# Designing a minibinder against a SixA family phosphatase

The target is a SixA phosphatase family protein from Photobacterium, or possibly one domain of it. Its site combines largely hydrophobic strands with neighbouring helices and loops.

Target sequence: MKLLYIVRHAKSSWDDPDLDDHDRPLNQRGLDNAADMAKRFSAWQALPQRILSSTAERAFQTAQFFEQALHPHPTELATTVGLYTDNAHEVVEIIQSVADEVDRLMVVCHNPAINELVARLGLKTENVPTCGVIVFAVHTQQWQAFGPENSQLLFFDYPKRLQ

Starting binder, 83 residues: MKKHLSKEEREKIIEYALKAIVEYAKQNDLDIAAAKKVWRKLFRNATSEALIKIYEEAKKAIEEEDYDEFPPKALAAIVEGEQ

The predicted pose of the binder on its target:
């Protein structure tokens, strides 16, 4: 059994109008939520072996919070431009290209691709919040076979203000 | 020291833990039947040591009526036991 953790990057800043979208960093709320979620995630002893992030600054910063919180657990953090996309199919292709020896994979990427992907995988929600973490069981030995028919929602978590 | 559970003891723990999964699914507007199906399979494949930990976490979740941390803690116990 493989595990897939899908993460929407934390909340980004619009404060600098001169930055390209790709380079927009997290805002203060995003920094606080990423730190909180990463700490909560690190208490889950089912930890990812690999974190694959979009190259976008807001996604990479979010991924860094998770990778740092997992120390000293050996987790590889890498980036790919292929996750900087609005297209769920492109996200699926990136996941399907992951080496099969990776059994626990986290991907950090963007809406609307995440909303579409998780809906195909069985999560009924109007929207995945920023810094939301959705966890699926993937019943395959090969990531190339990853898809809706072998994936089952286990749980999801997100920054909570009223609980 | 490892503990061994009888088949009957394992199924009692599994049914108890599934109560916590059902409540988690209700609170998060998830498909209850789908959640029960996937988690039953995971629990049945878990080691007895993992099930003992899962039982303690399920008791805590049910007593406190706070189910949000049960699925991740249950998964952690399952993954730890697969070593």
């Amino acid at each position: 059994m493989k595990l897939l953790y899908i993460v929407r990057h934390a909340k980004s800043s619009w404060d600098d109008p001169d930055l390209d979208d790709h380079d927009r960093p997290l805002n203060q709320r995003g920094l606080d939520n990423a730190a909180d979620m990463a700490k909560r995630f690190s208490a889950w002893q089912a930890l990812p072996q690999r974190i694959l992030s979009s190259t976008a600054e807001r996604a990479f910063q979010t991924a860094q919070f998770f990778e740092q919180a997992l120390h000293p657990h050996p987790t590889e953090l890498a980036t790919t431009v292929g996750l900087y996309t609005d297209n769920a199919h492109e996200v699926v292709e990136i996941i399907q290209s992951v080496a099969d020896e990776v059994d626990r994979l986290m991907v950090v990427c963007h809406n609307p691709a995440i909303n579409e992907l998780v809906a195909r995988l069985g999560l009924k929600t109007e929207n995945v919040p920023t810094c939301g973490v959705i966890v699926f069981a993937v019943h395959t030995q090969q990531w190339q076979a990853f898809g809706p028919e072998n994936s089952q929602l286990l749980f999801f978590d997100y920054p909570k203000r009223l609980q | 020291m490892k503990k061994h559970l009888s088949k009957e003891e394992r199924e009692k723990i599994i049914e108890y833990a599934l109560k916590a999964i059902v409540e988690y699914a209700k609170q998060n507007d998830l498909d209850i039947a789908a959640a029960k199906k996937v988690w039953r399979k995971l629990f049945r494949n878990a080691t007895s040591e993992a099930l003992i930990k899962i039982y303690e976490e399920a008791k805590k979740a049910i007593e406190e009526e706070d189910y949000d941390e049960f699925p991740p803690k249950a998964l952690a116990a399952i993954v730890e036991g697969e070593q």

Structures and outcomes here come from computer prediction, with nothing measured in a lab. Each trial edits the working design, the best so far. Residues belong to the binder unless marked as the target's.

## Trial 1

Problem: V38 in helix 2 touches target Q152 and L154; P72 in helix 4 rests against target W44 and F155. What do V38->Y and P72->M do?

Solution: Predicted binding is greatly reduced, with no reliable placement of the binder. Either larger side chain may crowd the interface.

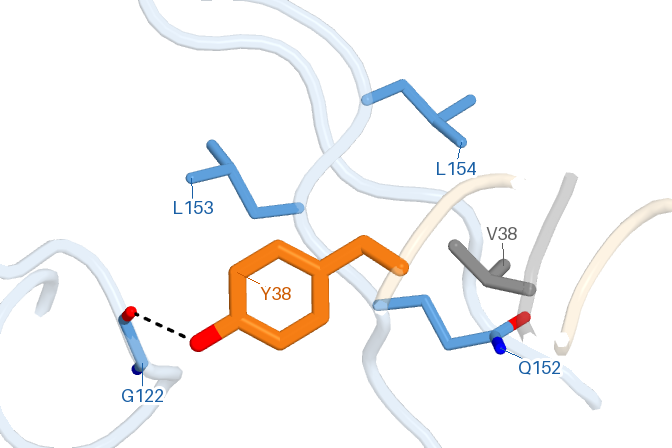
V38->Y near target Q152 and L154, with the old side chain gray, the new orange and target residues blue. These views use one predicted model apiece and draw its polar contacts as dashes; the text goes by what most predictions agree on, which may be fewer bonds.

## Trial 2

Problem: At the same two contacts, how do V38->S and P72->F fare?

Solution: The pair comes out far behind, its pose uncertain. Serine offers less hydrophobic surface, and phenylalanine may not fit proline's space.

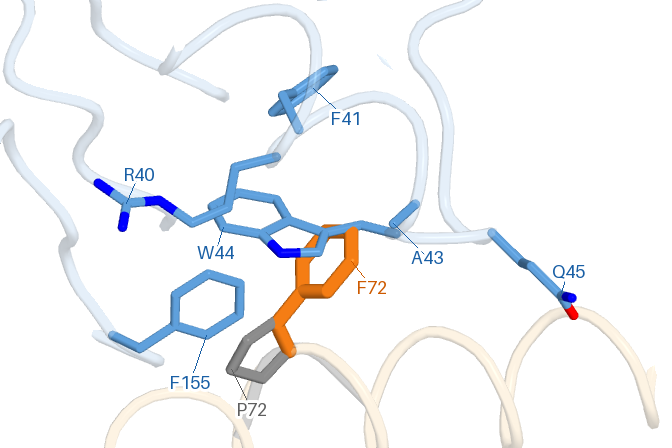
P72->F, overlaid on the earlier pose, near target W44 and F155.

## Trial 3

Problem: P71 in helix 4 touches target F155. What follows from P71->Q with V38->H, beside target L154?

Solution: A large predicted loss follows, without a dependable pose. Both edits add polarity where nonpolar contact is probably preferred.

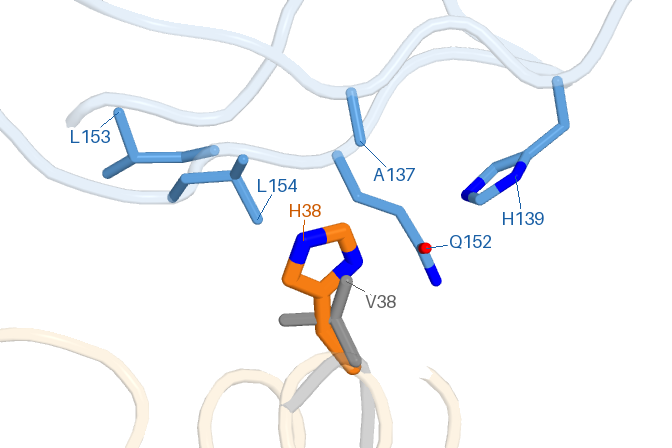
V38->H, overlaid on the earlier pose, near target Q152 and L154.

## Trial 4

Problem: In helix 2, L42 meets target M1 and L154, while F43 has no lasting target contact. What about L42->V and F43->W?

Solution: Predicted binding is reduced. V42 keeps target M1, but both it and V38 lose target L154. K41 gains target H139, and W43 finds no steady partner. Valine may be too short here.

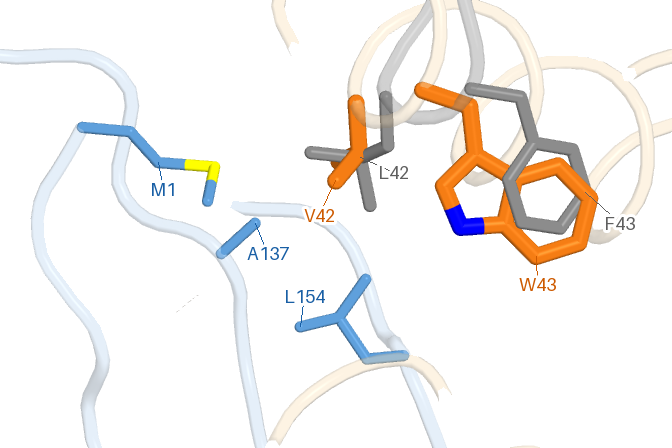
L42->V and F43->W with target M1 and L154.

## Trial 5

Problem: Loop residue L30 touches target L153, and A76 in helix 4 touches target Q45. How do L30->F and A76->V compare?

Solution: They come out behind in the prediction. F30 adds target L123 and V76 adds target W44 and A46, but L75 and V79 lose target A46. Bulk at 76 may displace its neighbours.

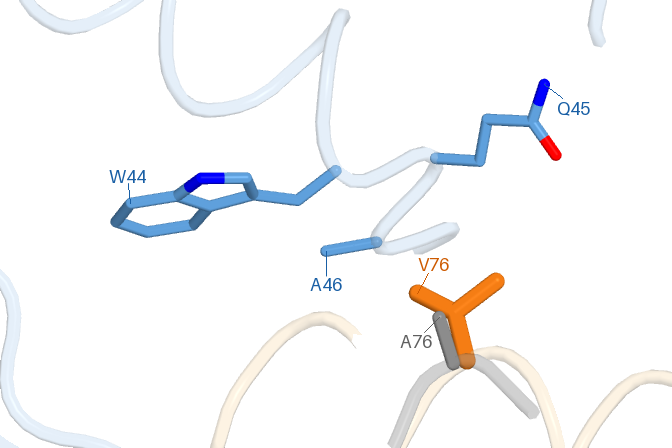
A76->V with target W44, Q45 and A46.

## Trial 6

Problem: What if L30->F, beside target L153, instead accompanies P72->V, against target W44 and F155?

Solution: The predicted loss is large, and the pose unresolved. Since trial 5 shares L30->F, P72->V seems costlier than A76->V.

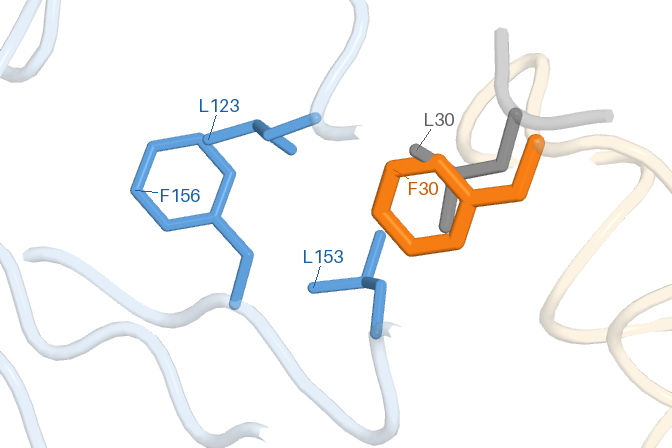
L30->F with target L123, L153 and F156.

## Trial 7

Problem: Y24 in helix 1 lies against target F155 and hydrogen-bonds to the backbone of target F156. What do Y24->I and P72->L do?

Solution: Predicted binding is sharply reduced, leaving no trustworthy contacts. Isoleucine cannot supply tyrosine's hydrogen bond, though replacing P72 could also explain the result.

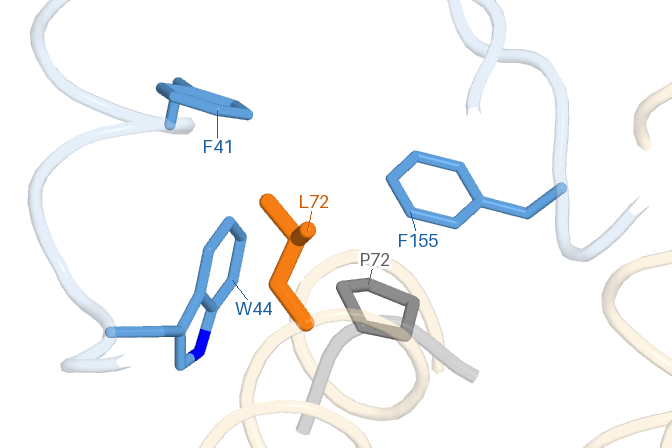
P72->L with target F41, W44 and F155.

## Trial 8

Problem: P71 and P72 both touch target F155. How do P71->M and P72->I fare?

Solution: The variant falls far behind and cannot be placed confidently. The rigid proline rings may shape this stretch to fit the target's aromatic side chains.

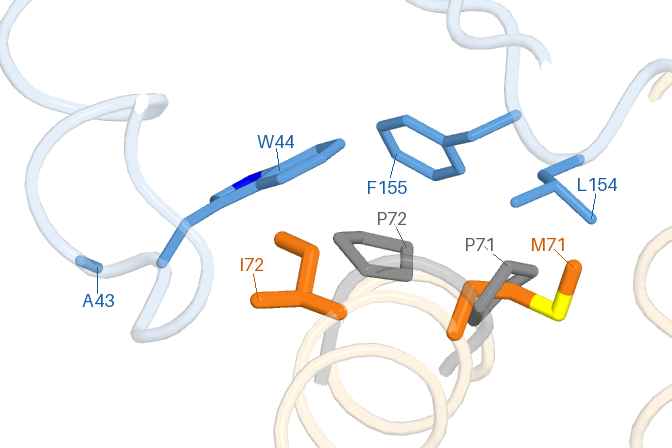
P71->M and P72->I with target W44 and F155.

## Trial 9

Problem: Loop residue D29 grazes target K124, while L75 in helix 4 nestles among target L3, A46, L154 and F155. What follows from D29->L and L75->Q?

Solution: The result is a large predicted loss with no settled pose. Burying glutamine's polar amide among hydrophobic residues is a plausible cause.

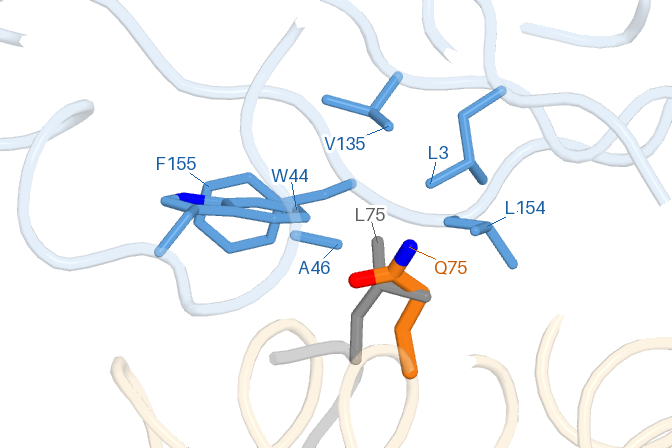
L75->Q with target L3, A46, L154 and F155.

## Trial 10

Problem: What happens with V38->I, beside target Q152 and L154, and P72->N, against target W44 and F155?

Solution: Predicted binding is greatly reduced, and placement is unreliable. Isoleucine resembles valine, so suspicion falls on the polar asparagine. The starting binder remains the working design.

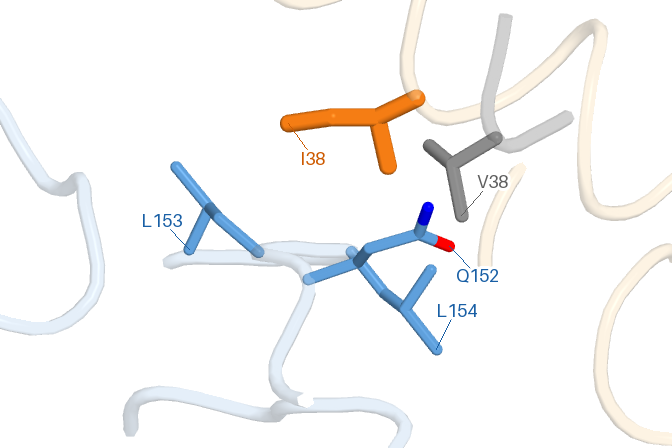
V38->I with target Q152, L153 and L154.

## Trial 11

Problem: K41 in helix 2 lacks a steady target partner, and A76 touches target Q45. What do K41->R and A76->G do?

Solution: They bring a large predicted gain, and both enter the working design. R41 lies against target H139, while G76 only brushes target W44, Q45 and A46. Arginine's broad tip may add an anchor, and glycine may let helix 4 settle better; their contributions cannot be separated here.

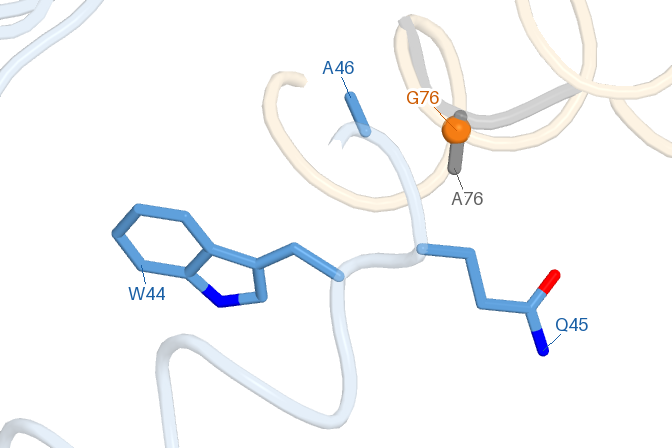
A76->G with target W44, Q45 and A46.

## Trial 12

Problem: K12 in helix 1 makes no lasting target contact, and E80 in helix 4 skims target Q45. How do K12->E and E80->L fare?

Solution: Predicted binding is improved, so both are kept. L80 now rests on target Q45, perhaps extending the packed surface. E12 has no steady contact, though its reversed charge could contribute.

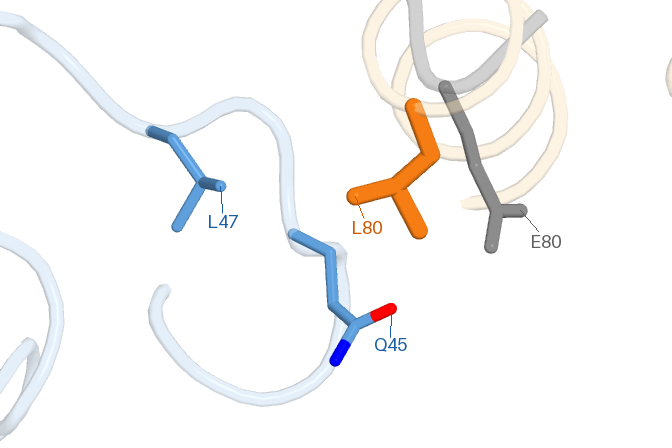
E80->L with target Q45 and L47.

## Trial 13

Problem: K37 in helix 2 grazes target Q152, as G76 does target W44, Q45 and A46. What about K37->R and G76->P?

Solution: This pair lands far behind in the prediction, without a credible pose. Proline lacks a backbone amide hydrogen and probably distorts helix 4 here.

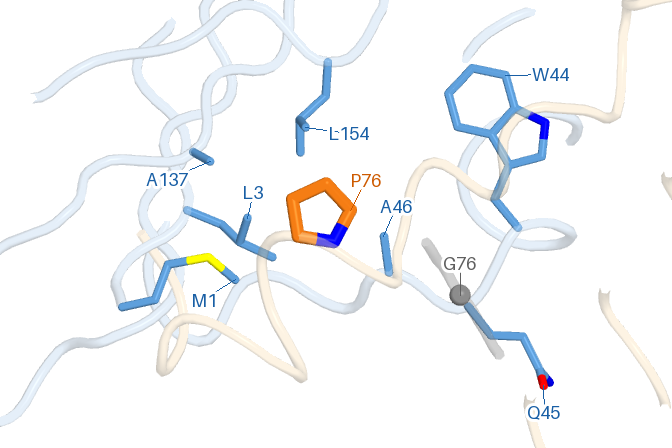
G76->P, overlaid on the earlier pose, near target W44, Q45 and A46.

## Trial 14

Problem: L42 touches target M1 and L154, and D68 in helix 4 forms a salt bridge with target R161. What follows from L42->M and D68->G?

Solution: The variant comes out ahead and becomes the working design. M42 retains both partners, and its long, flexible side chain may fit them better. G68 gives up the salt bridge and scarcely reaches target R161. The contacts alone do not explain the gain.

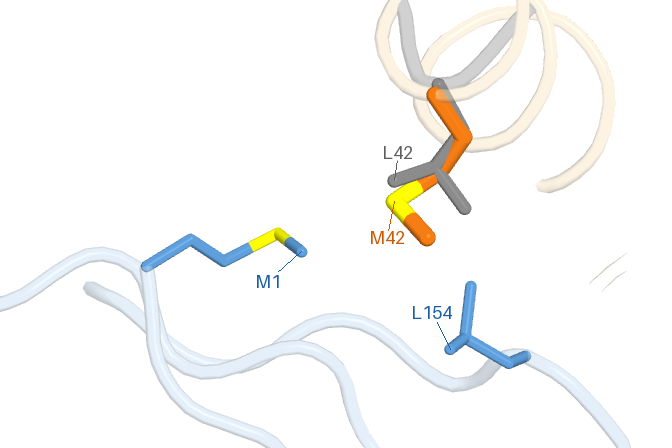
L42->M with target M1 and L154.

## Trial 15

Problem: E69 in helix 4 hydrogen-bonds to target W44 and pairs with target R161, but sits near the like charge of target D157. What do E69->W and P72->Y do?

Solution: Predicted binding is greatly reduced despite new contacts. W69 meets target R40, W44 and L162, and Y72 adds target F41 and a hydrogen bond to target D157. G68's backbone bonds to target R161, and K73 reaches target W44. However, E69's polar links vanish and L75 loses target L154, suggesting that the big rings unseat helix 4.

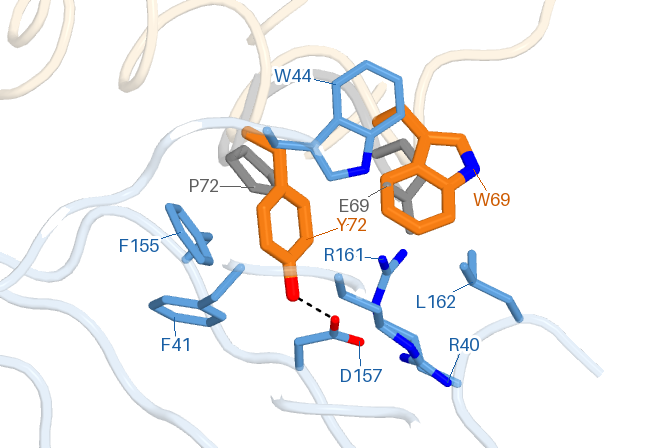
E69->W and P72->Y with target R40, W44, F155 and D157.

## Trial 16

Problem: At those same positions beside target W44, how do E69->M and P72->I fare?

Solution: The predicted loss is large. Both new residues touch target W44 and F155, and I72 adds target A46, but L75 loses target F155. Removing the charge repulsion apparently cannot offset lost polar links and disturbed packing.

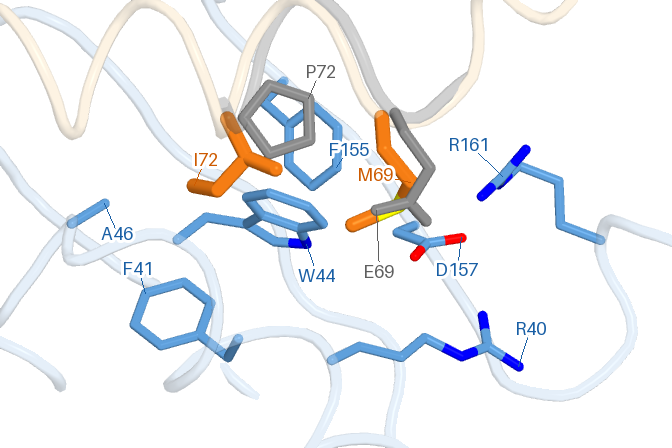
E69->M and P72->I with target W44, A46 and F155.

## Trial 17

Problem: G68 lightly touches target R161, and G76 skims target W44, Q45 and A46. What happens with G68->D and G76->A, both returns to starting residues?

Solution: They come out far behind in the prediction. A76 rests on target Q45 and D68 regains its salt bridge to target R161. E69 loses its own bridge while moving clear of target D157, and V79 loses target L47. The two acids may compete for one arginine, and alanine's methyl may shift the helix.

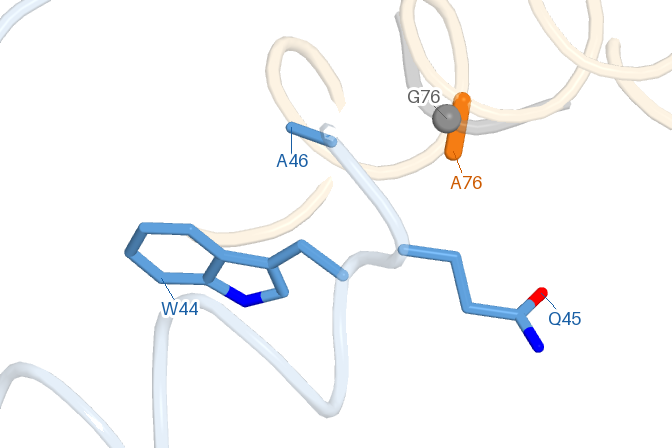
G76->A with target W44, Q45 and A46.

## What this target wants

The best design comes from trial 14 and carries K12->E, K41->R, L42->M, D68->G, A76->G and E80->L. Its predicted binding is greatly improved over the start, with a confidently modelled interface.

Final sequence: MKKHLSKEEREEIIEYALKAIVEYAKQNDLDIAAAKKVWRRMFRNATSEALIKIYEEAKKAIEEEDYGEFPPKALGAIVLGEQ

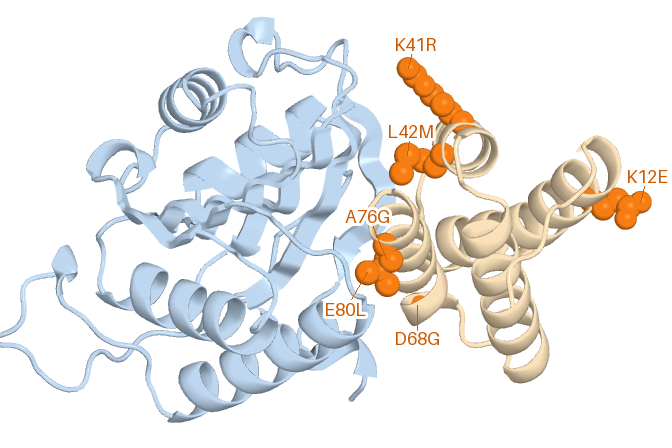
The final complex, with the target pale blue, the binder pale orange and side chains that differ from the start as orange spheres.

The predictions favor a hydrophobic core over target W44 and L153 through F155: leucines at 30 and 75, a compact valine at 38, and prolines at 71 and 72. Aromatic Y24 and W39 add hydrogen bonds to the backbone of target F156 and L154, respectively.

Around that core, they favor arginine at 41, which hydrogen-bonds to target H139 in the final model, and a long nonpolar side chain at 42. They also favor glutamate at 69 for target W44 and R161, leucine at 80 for target Q45, and glycines at 68 and 76.

They disfavor replacing P72, placing polar side chains at 38, 71 or 75, shortening 42, and putting bulk or proline at 76. Extra contacts do not pay when L75 loses its own. Because every trial pairs two edits, these preferences for individual positions remain inferences.